The target is N-acetylmuramoyl-L-alanine amidase from Gammaproteobacteria, an enzyme that cuts the bacterial cell wall. The chosen site sets a mixed chemical problem: a helix offering leucines with an acid among them, loops rich in acidic and polar groups, and a strand whose backbone can hydrogen-bond to a partner. A binder has to satisfy grease, charge and backbone at once. Structures and binding verdicts alike were computed, never measured.

Target sequence: MNEIIIHCADVPNGRGDTVEDINRWHRERGFTRDMSIAPEFNQDLQSIGYHYVIEVTGIIQSGRPLTESGAHVSGHNFNTVGICLIGRDQFTPDQWQSLRQLILDLRALLPAYTSVKGHREYNNNKTCPGFDVRTYAAQDYFPEAAHILKIT

The starting binder, a 72-residue minibinder: MALLSYNEKRLDSLIKWLVAFNKNVKSYEIEKLSEDIWRVTFTFKDGSVREYEIQKYPNGKSGIGYRIIKQR

This is the structural model for those sequences.
């Protein structure tokens, strides 16, 4: 693995959708994991295409094991880690904290040249993940204020 | 044979993954805070500390996840 791709779920900002919701939506789209790779890893999540989902509370949920290719960018799933933020274009402070730390931890585990890119960098018709990942990465993985969702 | 519950297996697997993920973990401590929430404190070989909150969904729903709540 040598590439991290950031996604959003394209659901309303701050809505409490979960990794189970993502798995269900991916099942409805015809995605399946190869359960022979890691049969006990997230046994109930048999369709999810992402490796990680960051819920609005900042909780990081695992999807597919890192030993399995994702189903998150057509033509670019091989050797990539897919991370999905619940939301559209504004994410909670807890989500941003978790995303930054997950990226840093993954880059410490993966080759030093591992890139971090957004889904829309591979698909001109997409706005996902709702912010410019190149700018985000250049700012040491801190978001622009416009993309921070205030929680009351 | 002693069989772990589904959630105990998932908790154990997540902690093992986090130990490998965090390189140089010297020790860790697990504190169960509720039926669905644990605090796991990693002490690293250099003496630094990272504290995780691990949470599962209640009532048998899928999902066990984590976040970092403290680093020094």
């Amino acid at each position: 693995m040598n590439e991290i791709i950031i996604h959003c779920a394209d659901v309303p900002n701050g809505r409490g959708d979960t990794v189970e919701d993502i798995n269900r939506w991916h099942r409805e789209r015809g995605f399946t994991r190869d359960m022979s790779i890691a049969p006990e890893f997230n046994q109930d999540l048999q369709s999810i295409g992402y490796h990680y989902v960051i819920e609005v509370t900042g909780i990081i949920q695992s999807g597919r094991p890192l030993t399995e290719s994702g189903a998150h960018v057509s033509g670019h799933n091989f050797n990539t880690v897919g991370i999905c933020l619940i939301g559209r274009d504004q994410f909670t402070p807890d989500q941003w904290q978790s995303l930054r730390q997950l990226i840093l931890d993954l880059r410490a585990l993966l080759p030093a040249y591992t890139s971090v890119k957004g889904h829309r960098e591979y698909n001109n018709n997409k706005t996902c993940p709702g912010f410019d990942v190149r700018t985000y990465a250049a700012q040491d993985y801190f978001p622009e204020a416009a993309h921070i969702l205030k929680i009351t | 044979m002693a069989l772990l519950s589904y959630n105990e297996k998932r908790l154990d697997s997540l902690i093992k993954w986090l130990v490998a993920f965090n390189k140089n973990v010297k020790s860790y401590e697990i504190e169960k805070l509720s039926e669905d929430i644990w605090r796991v404190t990693f002490t690293f070989k250099d003496g630094s500390v990272r504290e995780y909150e691990i949470q599962k969904y209640p009532n048998g729903k899928s999902g066990i996840g984590y976040r970092i709540i403290k680093q020094r």

In the starting model, the binder's first helix lay near the target's Asn42, Asp44 and helical leucines, while its last strand hydrogen-bonded with the target's Ile60 and Gln61. The first trial was compared with this design, and each later one with the current lead.

The first trial put asparagine in place of Ser62 and glutamine in place of Gly65. Ser62, in a loop, hydrogen-bonded to the target's Glu20 and Asp44 and packed against both; Gly65, in the last strand, made a backbone hydrogen bond to Gln61. The pair of edits seemed to hurt badly, by prediction, and the lead stayed as it was. Neither new residue was placed reliably. Both side chains were larger than those they replaced, which may have crowded the contact, but the two effects can't be separated.

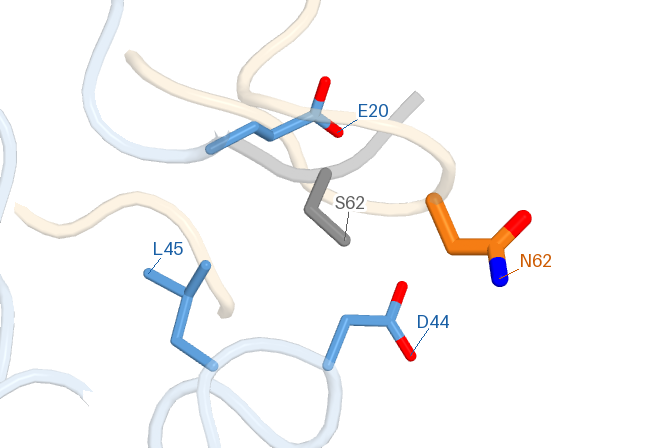
Asparagine in place of the binder's Ser62, laid onto the earlier design's pose, with the target's Glu20, Asp44 and Leu45. The close-ups each come from a single predicted structure, whose polar contacts are dashed; the discussion ignores those that don't recur across predictions.

The second trial put phenylalanine in place of Arg10 and methionine in place of Phe21, both on the first helix. Arg10 hydrogen-bonded to the target's Asn42; Phe21 packed on Leu102, Asp105, Leu106 and Leu109. Looking at the two together, the predicted binding verdict was strongly unfavorable, and the lead was kept. The model gave no dependable placement for either residue, so the contacts don't show which edit did the damage.

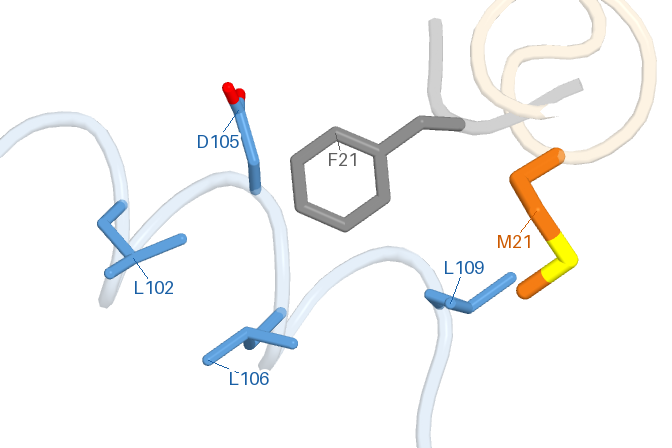
Methionine in place of the binder's Phe21, laid onto the earlier design's pose, with the target's Leu102, Asp105, Leu106 and Leu109.

The third trial was a single edit, aspartate in place of Asn24, a loop residue with no steady contact to the target. Predicted affinity increased plainly relative to the current lead, and the variant became the new lead. Asp24 touched nothing on the target either. Elsewhere, the binder's Tyr57 now packed on Glu55 and its Gln71 on Gln101. Why a distant edit should bring these about is not clear from the contacts.

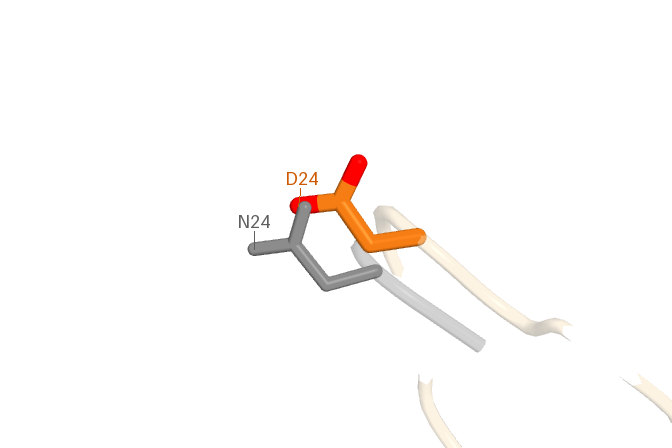
Aspartate in place of the binder's Asn24, with no target residue close enough to be drawn.

The fourth trial put isoleucine in place of Arg10 and glutamate in place of Trp17. In the current lead Arg10 had no steady contact, while Trp17, further along the same helix, packed on the target's Phe41. Versus that lead, the double variant was predicted to bind better, by a plain margin, and it was carried forward. Glu17 hydrogen-bonded to and packed on the target's Tyr52, and Ile10 still touched nothing steadily. The binder's Tyr6 gained packing on Gln43 and Asp44, and its Lys23 a hydrogen bond to the backbone of Ala108. A polar partner for the target's tyrosine may have helped, though the edits came together.

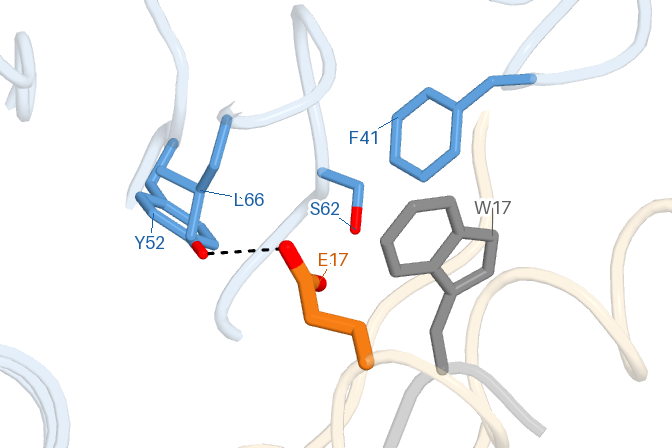
Glutamate in place of the binder's Trp17, with the target's Phe41, Tyr52, Ser62 and Leu66.

The fifth trial put phenylalanine in place of Lys9 and glutamate in place of Lys23. Lys9 formed a salt bridge with the target's Glu40, and Lys23 hydrogen-bonded to the backbone of Ala108. With both edits engineered in, the target was expected to find the binder a much looser partner, so the lead was unchanged. Neither residue settled into a trustworthy position, and the contacts leave the cause open.

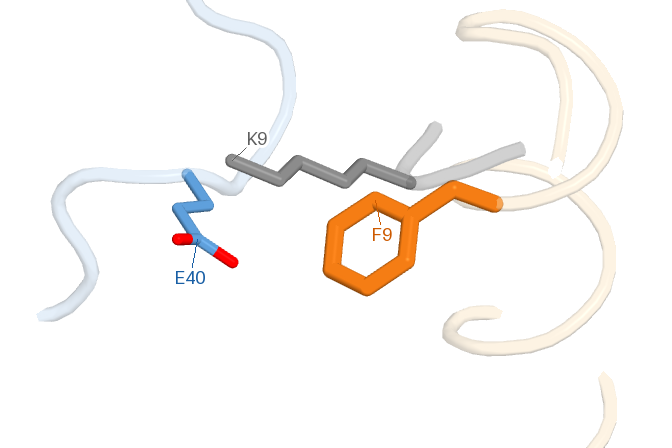
Phenylalanine in place of the binder's Lys9, laid onto the earlier design's pose, with the target's Glu40.

The sixth trial put tyrosine in place of Arg50 and histidine in place of Lys61. Arg50, on the third strand, held a salt bridge with the target's Asp105; Lys61, in a loop, only grazed Glu20. The change seemed to hurt badly in the prediction, and the lead stood. No reliable pose emerged. Tyrosine cannot replace arginine's positive charge beside Asp105, which is one plausible reason, but histidine's share is unknown.

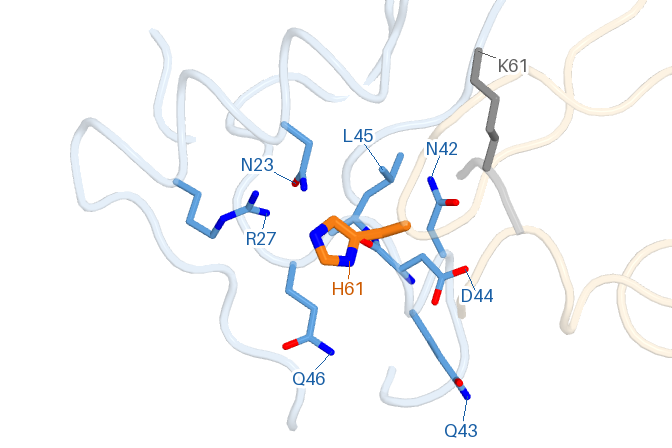
Histidine in place of the binder's Lys61, laid onto the earlier design's pose, with the target's Asn23, Arg27, Asn42, Gln43, Asp44, Leu45 and Gln46.

The seventh trial put isoleucine in place of Glu17 and lysine in place of the binder's own Tyr52. Glu17 hydrogen-bonded to the target's Tyr52; the binder's Tyr52 came only marginally near Asp105. The predicted verdict was strongly unfavorable, and the lead was retained. The model could not place either new residue with confidence. Isoleucine has no polar group to keep the hydrogen bond, which may have contributed.

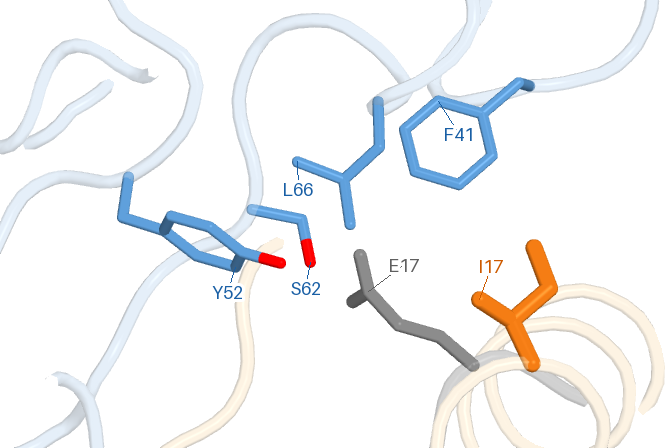
Isoleucine in place of the binder's Glu17, laid onto the earlier design's pose, with the target's Phe41, Tyr52, Ser62 and Leu66.

The eighth trial put tyrosine in place of Gly65 and glutamate in place of Gln71. Gly65 made its backbone hydrogen bond to the target's Gln61, and Gln71, in a loop, hydrogen-bonded to Gln101. Predicted affinity decreased greatly relative to the current lead, which was kept. Neither contact could be traced in a dependable model. Tyrosine's bulk on the strand is a possible cause, but this pair doesn't isolate it.

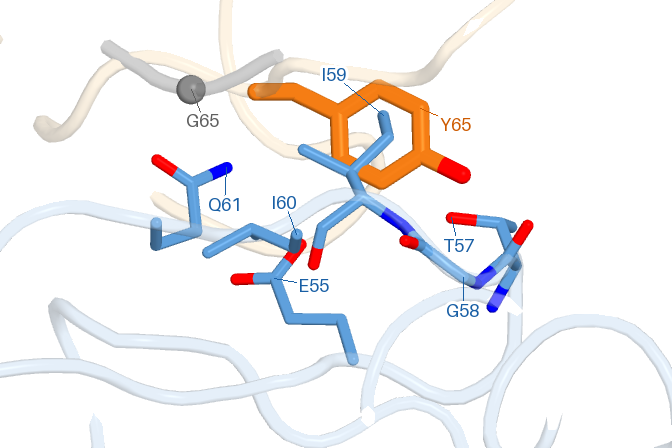
Tyrosine in place of the binder's Gly65, laid onto the earlier design's pose, with the target's Glu55, Thr57, Gly58, Ile59, Ile60 and Gln61.

The ninth trial put leucine in place of Lys9 and serine in place of Ile64. Lys9 held its salt bridge with the target's Glu40; Ile64, on the last strand, made backbone hydrogen bonds to Gln61 and Ser62. Versus the current lead, the variant was predicted to bind far worse, and it was dropped. No confident placement was found for either residue. Serine is smaller and more polar than isoleucine, which may have suited this strand poorly, though leucine could equally have been at fault.

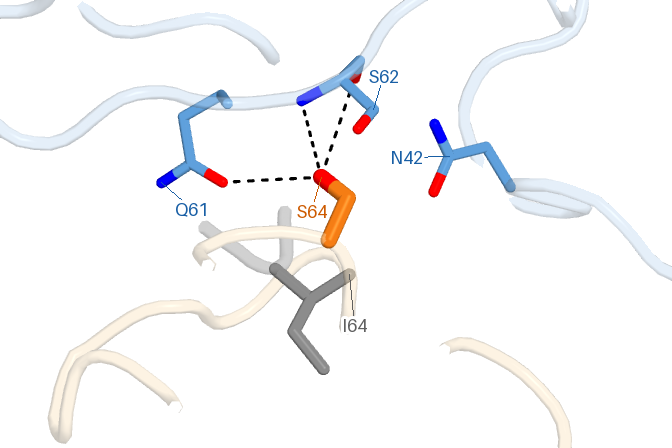
Serine in place of the binder's Ile64, with the target's Asn42, Gln61 and Ser62.

The tenth trial was arginine in place of Lys61 alone, at the loop position that only grazed the target's Glu20. With this edit, the target was predicted to find the binder a much looser partner, and the lead did not change. Yet Arg61 packed on Thr18 and Glu20 and formed a salt bridge with Glu20, and the binder's Tyr57 gained a hydrogen bond to Gln61. Ser62 lost its packing on Glu20, and Arg67 its packing on Gly58. Those small losses hardly account for so large a drop; the contacts leave it unexplained.

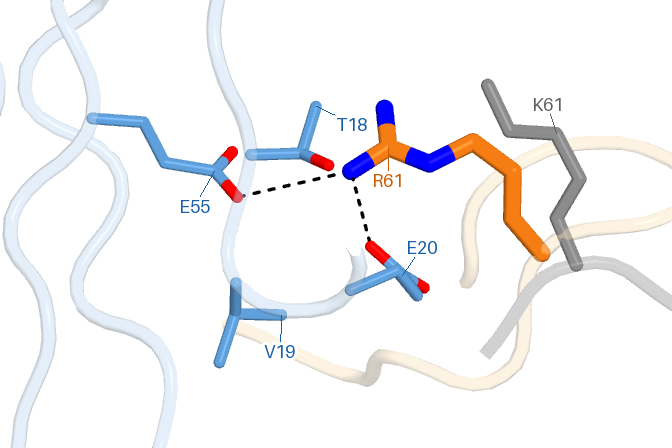
Arginine in place of the binder's Lys61, with the target's Thr18, Val19, Glu20 and Glu55.

The eleventh trial was tyrosine in place of Gly65 with no companion edit, at the strand position whose backbone hydrogen-bonded to the target's Gln61. On its own, the change seemed to hurt badly, again by prediction, and the lead remained. The pose was not reliable. Since glycine has no side chain, the likeliest reason is that there was little room for a large ring.

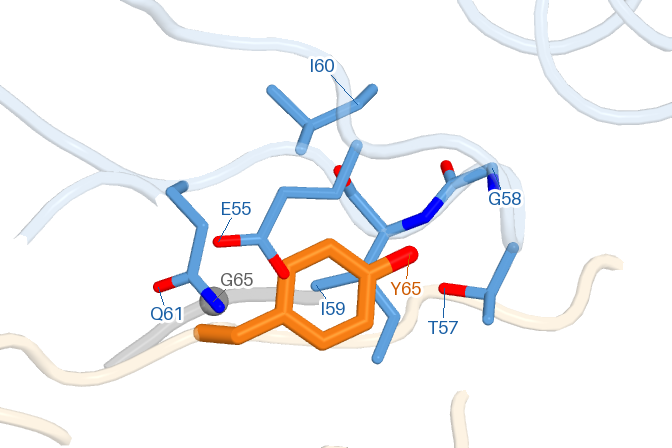
Tyrosine in place of the binder's Gly65, laid onto the earlier design's pose, with the target's Glu55, Thr57, Gly58, Ile59, Ile60 and Gln61.

The twelfth trial put serine in place of Gln55 and tryptophan in place of Tyr57. Gln55, on the third strand, lightly touched the target's Ile59; Tyr57, in a loop, packed on Thr18 and Glu55 and hydrogen-bonded to Glu55. The predicted verdict was plainly unfavorable, and the lead held. Ser55 touched Ile59 as lightly as before, while Trp57 packed on Thr18 and Glu20 and lost the hydrogen bond to Glu55. Tyr6 also lost its packing on Gln43 and Asp44. The lost polar contact may be part of the reason.

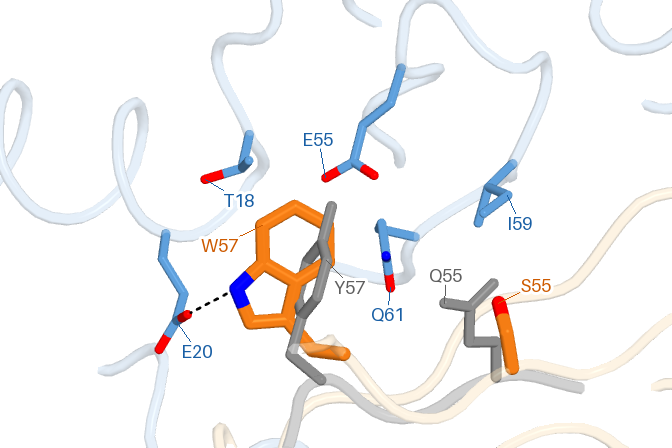
Tryptophan in place of the binder's Tyr57 and serine in place of its Gln55, with the target's Thr18, Glu20, Glu55, Ile59 and Gln61.

The thirteenth trial put arginine in place of Tyr6 and histidine in place of Tyr57. Tyr6, on the first helix, packed on the target's Gln43 and Asp44 and hydrogen-bonded to Asp44; Tyr57 had its contacts with Thr18 and Glu55. Predicted affinity decreased plainly relative to the current lead, which was kept. Arg6 made only slight contact with Asp44, despite the opposite charges. His57 kept a hydrogen bond to Glu55 and added one to Gln61. The weakened contact at position 6 is a plausible cause, but not an isolated one.

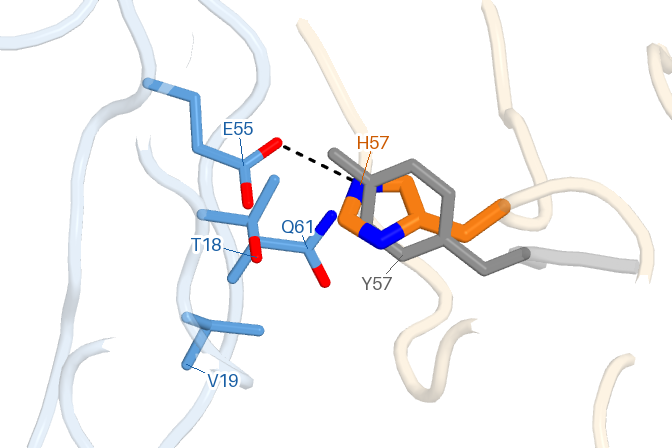
Histidine in place of the binder's Tyr57, with the target's Thr18, Val19, Glu55 and Gln61.

The fourteenth trial put leucine in place of Glu17 and asparagine in place of Arg67. Glu17 hydrogen-bonded to the target's Tyr52, and Arg67, on the last strand, packed on Gly58 and Ile59. Versus the current lead, the pair was predicted to bind far worse, and the lead was left alone. Neither residue had a dependable pose. Leucine, like isoleucine before it, could not supply the hydrogen bond; asparagine's shorter side chain may also have mattered.

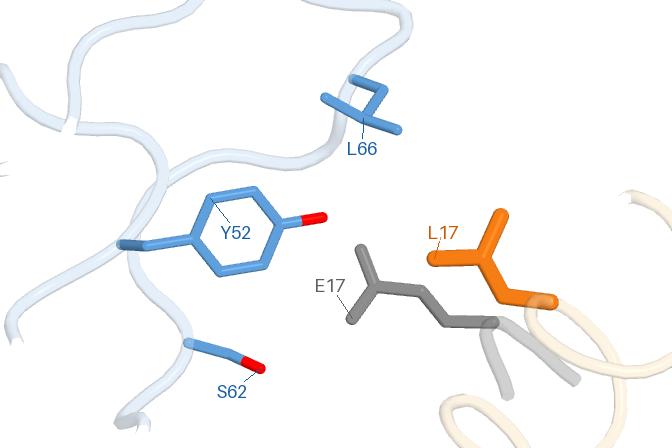
Leucine in place of the binder's Glu17, laid onto the earlier design's pose, with the target's Tyr52, Ser62 and Leu66.

The fifteenth trial was alanine in place of Lys9 alone, removing the residue that formed a salt bridge with the target's Glu40. The target was expected to find this binder a practically unchanged partner, and the existing lead was kept. Ala9 made no steady contact, though Ile10 now packed on Asn42. The salt bridge apparently contributed little net benefit, perhaps because it sat in an exposed place.

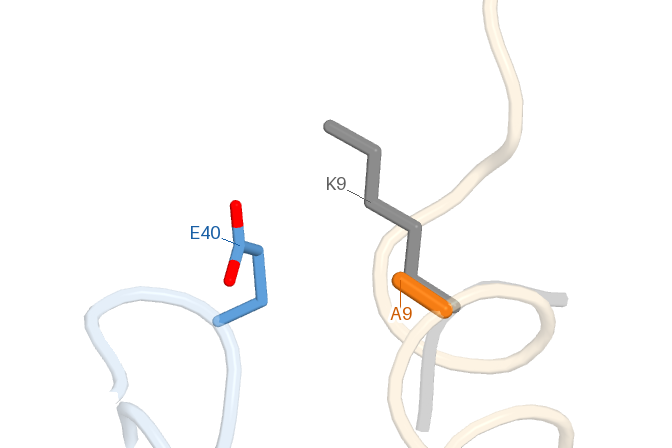
Alanine in place of the binder's Lys9, with the target's Glu40.

The sixteenth trial put leucine in place of both Phe21 and Lys23. Phe21 packed on the target's Leu102, Asp105, Leu106 and Leu109, and Lys23 hydrogen-bonded to the backbone of Ala108. The change seemed to help greatly, as modelled, and became the current lead. Leu21 packed on Asp105 and Leu106 only, while Leu23 packed on Leu109. The binder's Ser13 gained a hydrogen bond to the backbone of Glu40, and Leu14 packed on Phe41; Glu17 lost its contacts with Tyr52. Nonpolar side chains suit a leucine-lined helix, a likely reason, though the two edits were not separated.

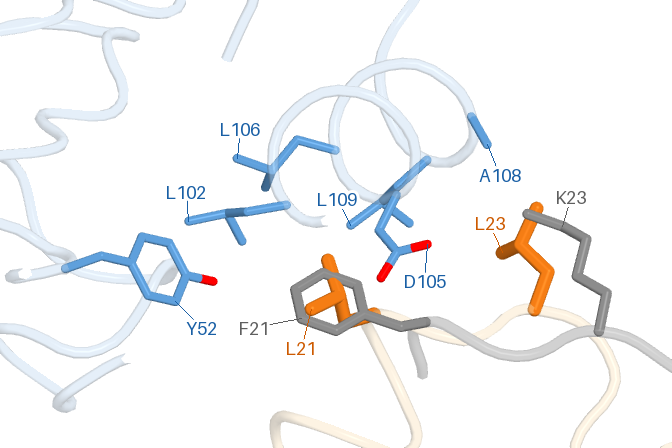
Leucine in place of the binder's Phe21 and Lys23, with the target's Tyr52, Leu102, Asp105, Leu106, Ala108 and Leu109.

The seventeenth trial put isoleucine in place of Leu14 and valine in place of Ile68. Leu14, on the first helix, packed on the target's Phe41; Ile68, on the last strand, packed on Gln101. The predicted verdict was strongly unfavorable, and the lead survived. Val68 kept its packing, but Ile14 lost steady contact with the target, and Tyr6 no longer packed on Asp44. The lost contact with Phe41 is the more visible suspect.

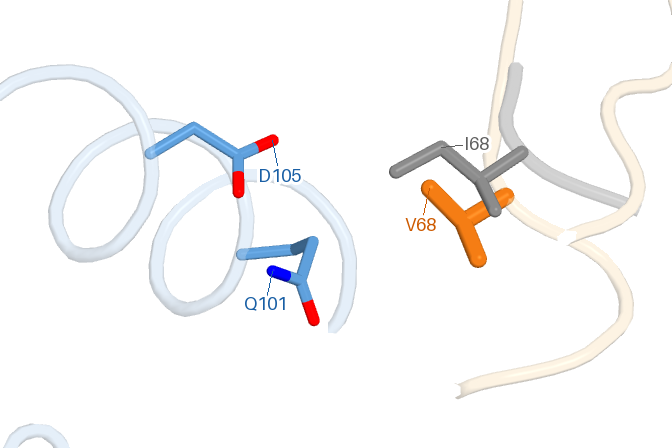
Valine in place of the binder's Ile68, with the target's Gln101 and Asp105.

The eighteenth trial was proline in place of Leu14 alone, again at the residue packed on the target's Phe41. Predicted affinity decreased greatly relative to the current lead, which was retained. Pro14 made no steady contact, and Tyr6 lost its hydrogen bond to and packing on Asp44. Proline commonly disrupts helices, which probably explains the damage.

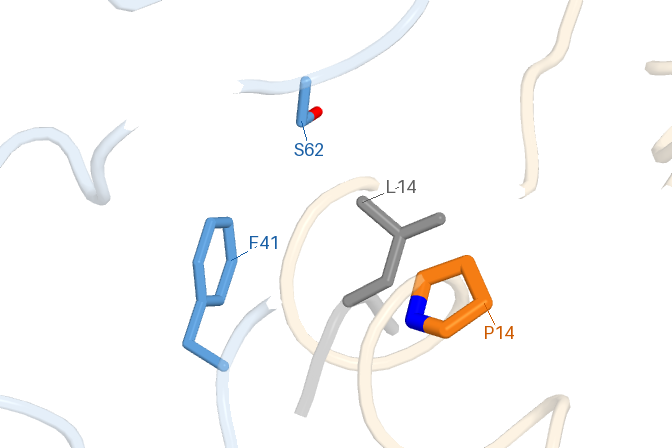
Proline in place of the binder's Leu14, with the target's Phe41 and Ser62.

The best design was therefore the lead from the sixteenth trial, predicted to bind far better than the start. It carried Ile10, Glu17, Leu21, Leu23 and Asp24.

Best design: MALLSYNEKILDSLIKELVALNLDVKSYEIEKLSEDIWRVTFTFKDGSVREYEIQKYPNGKSGIGYRIIKQR

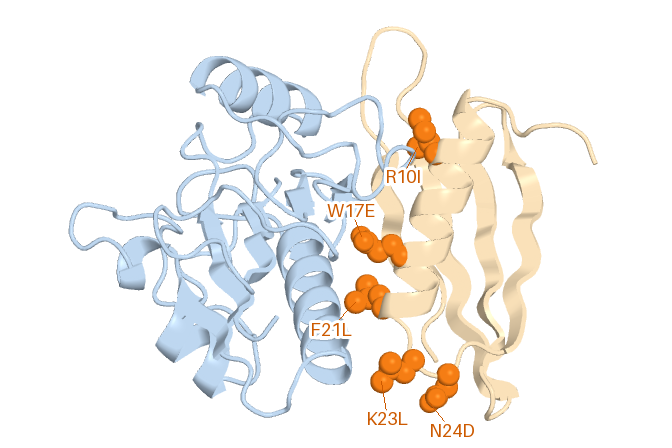
The whole final complex, with the target in pale blue, the binder in pale orange, and the side chains that differ from the start as orange spheres.

What this target wants, as far as the predictions go, is a helix with leucines at 14, 21 and 23, facing the target's Phe41 and its helical patch around Leu106 and Leu109. Position 14 has the firmest support, since proline alone failed there; the benefit at 21 and 23 belongs to the pair. Glutamate is favored at 17, where isoleucine and leucine failed, though always alongside other edits. Tyrosines at 6 and 57 look worth keeping for their mix of aromatic packing and hydrogen bonding, again without a test of either alone.

On the last strand, the predictions favor glycine at 65, where tyrosine alone was very costly, and a backbone free to hydrogen-bond with the target's Ile60, Gln61 and Ser62. Arginine at 50 offers a fitting charge for Asp105, but its value was never isolated. Lysine at 9 appears replaceable by alanine; larger nonpolar residues there appeared only in failed pairs. Lysine at 61 is better left alone: arginine made more contacts and still scored far worse, a reminder that an added salt bridge doesn't guarantee a better predicted binder. Aspartate at 24 teaches the converse, helping without touching the target. Whether any of these designs truly binds remains unknown.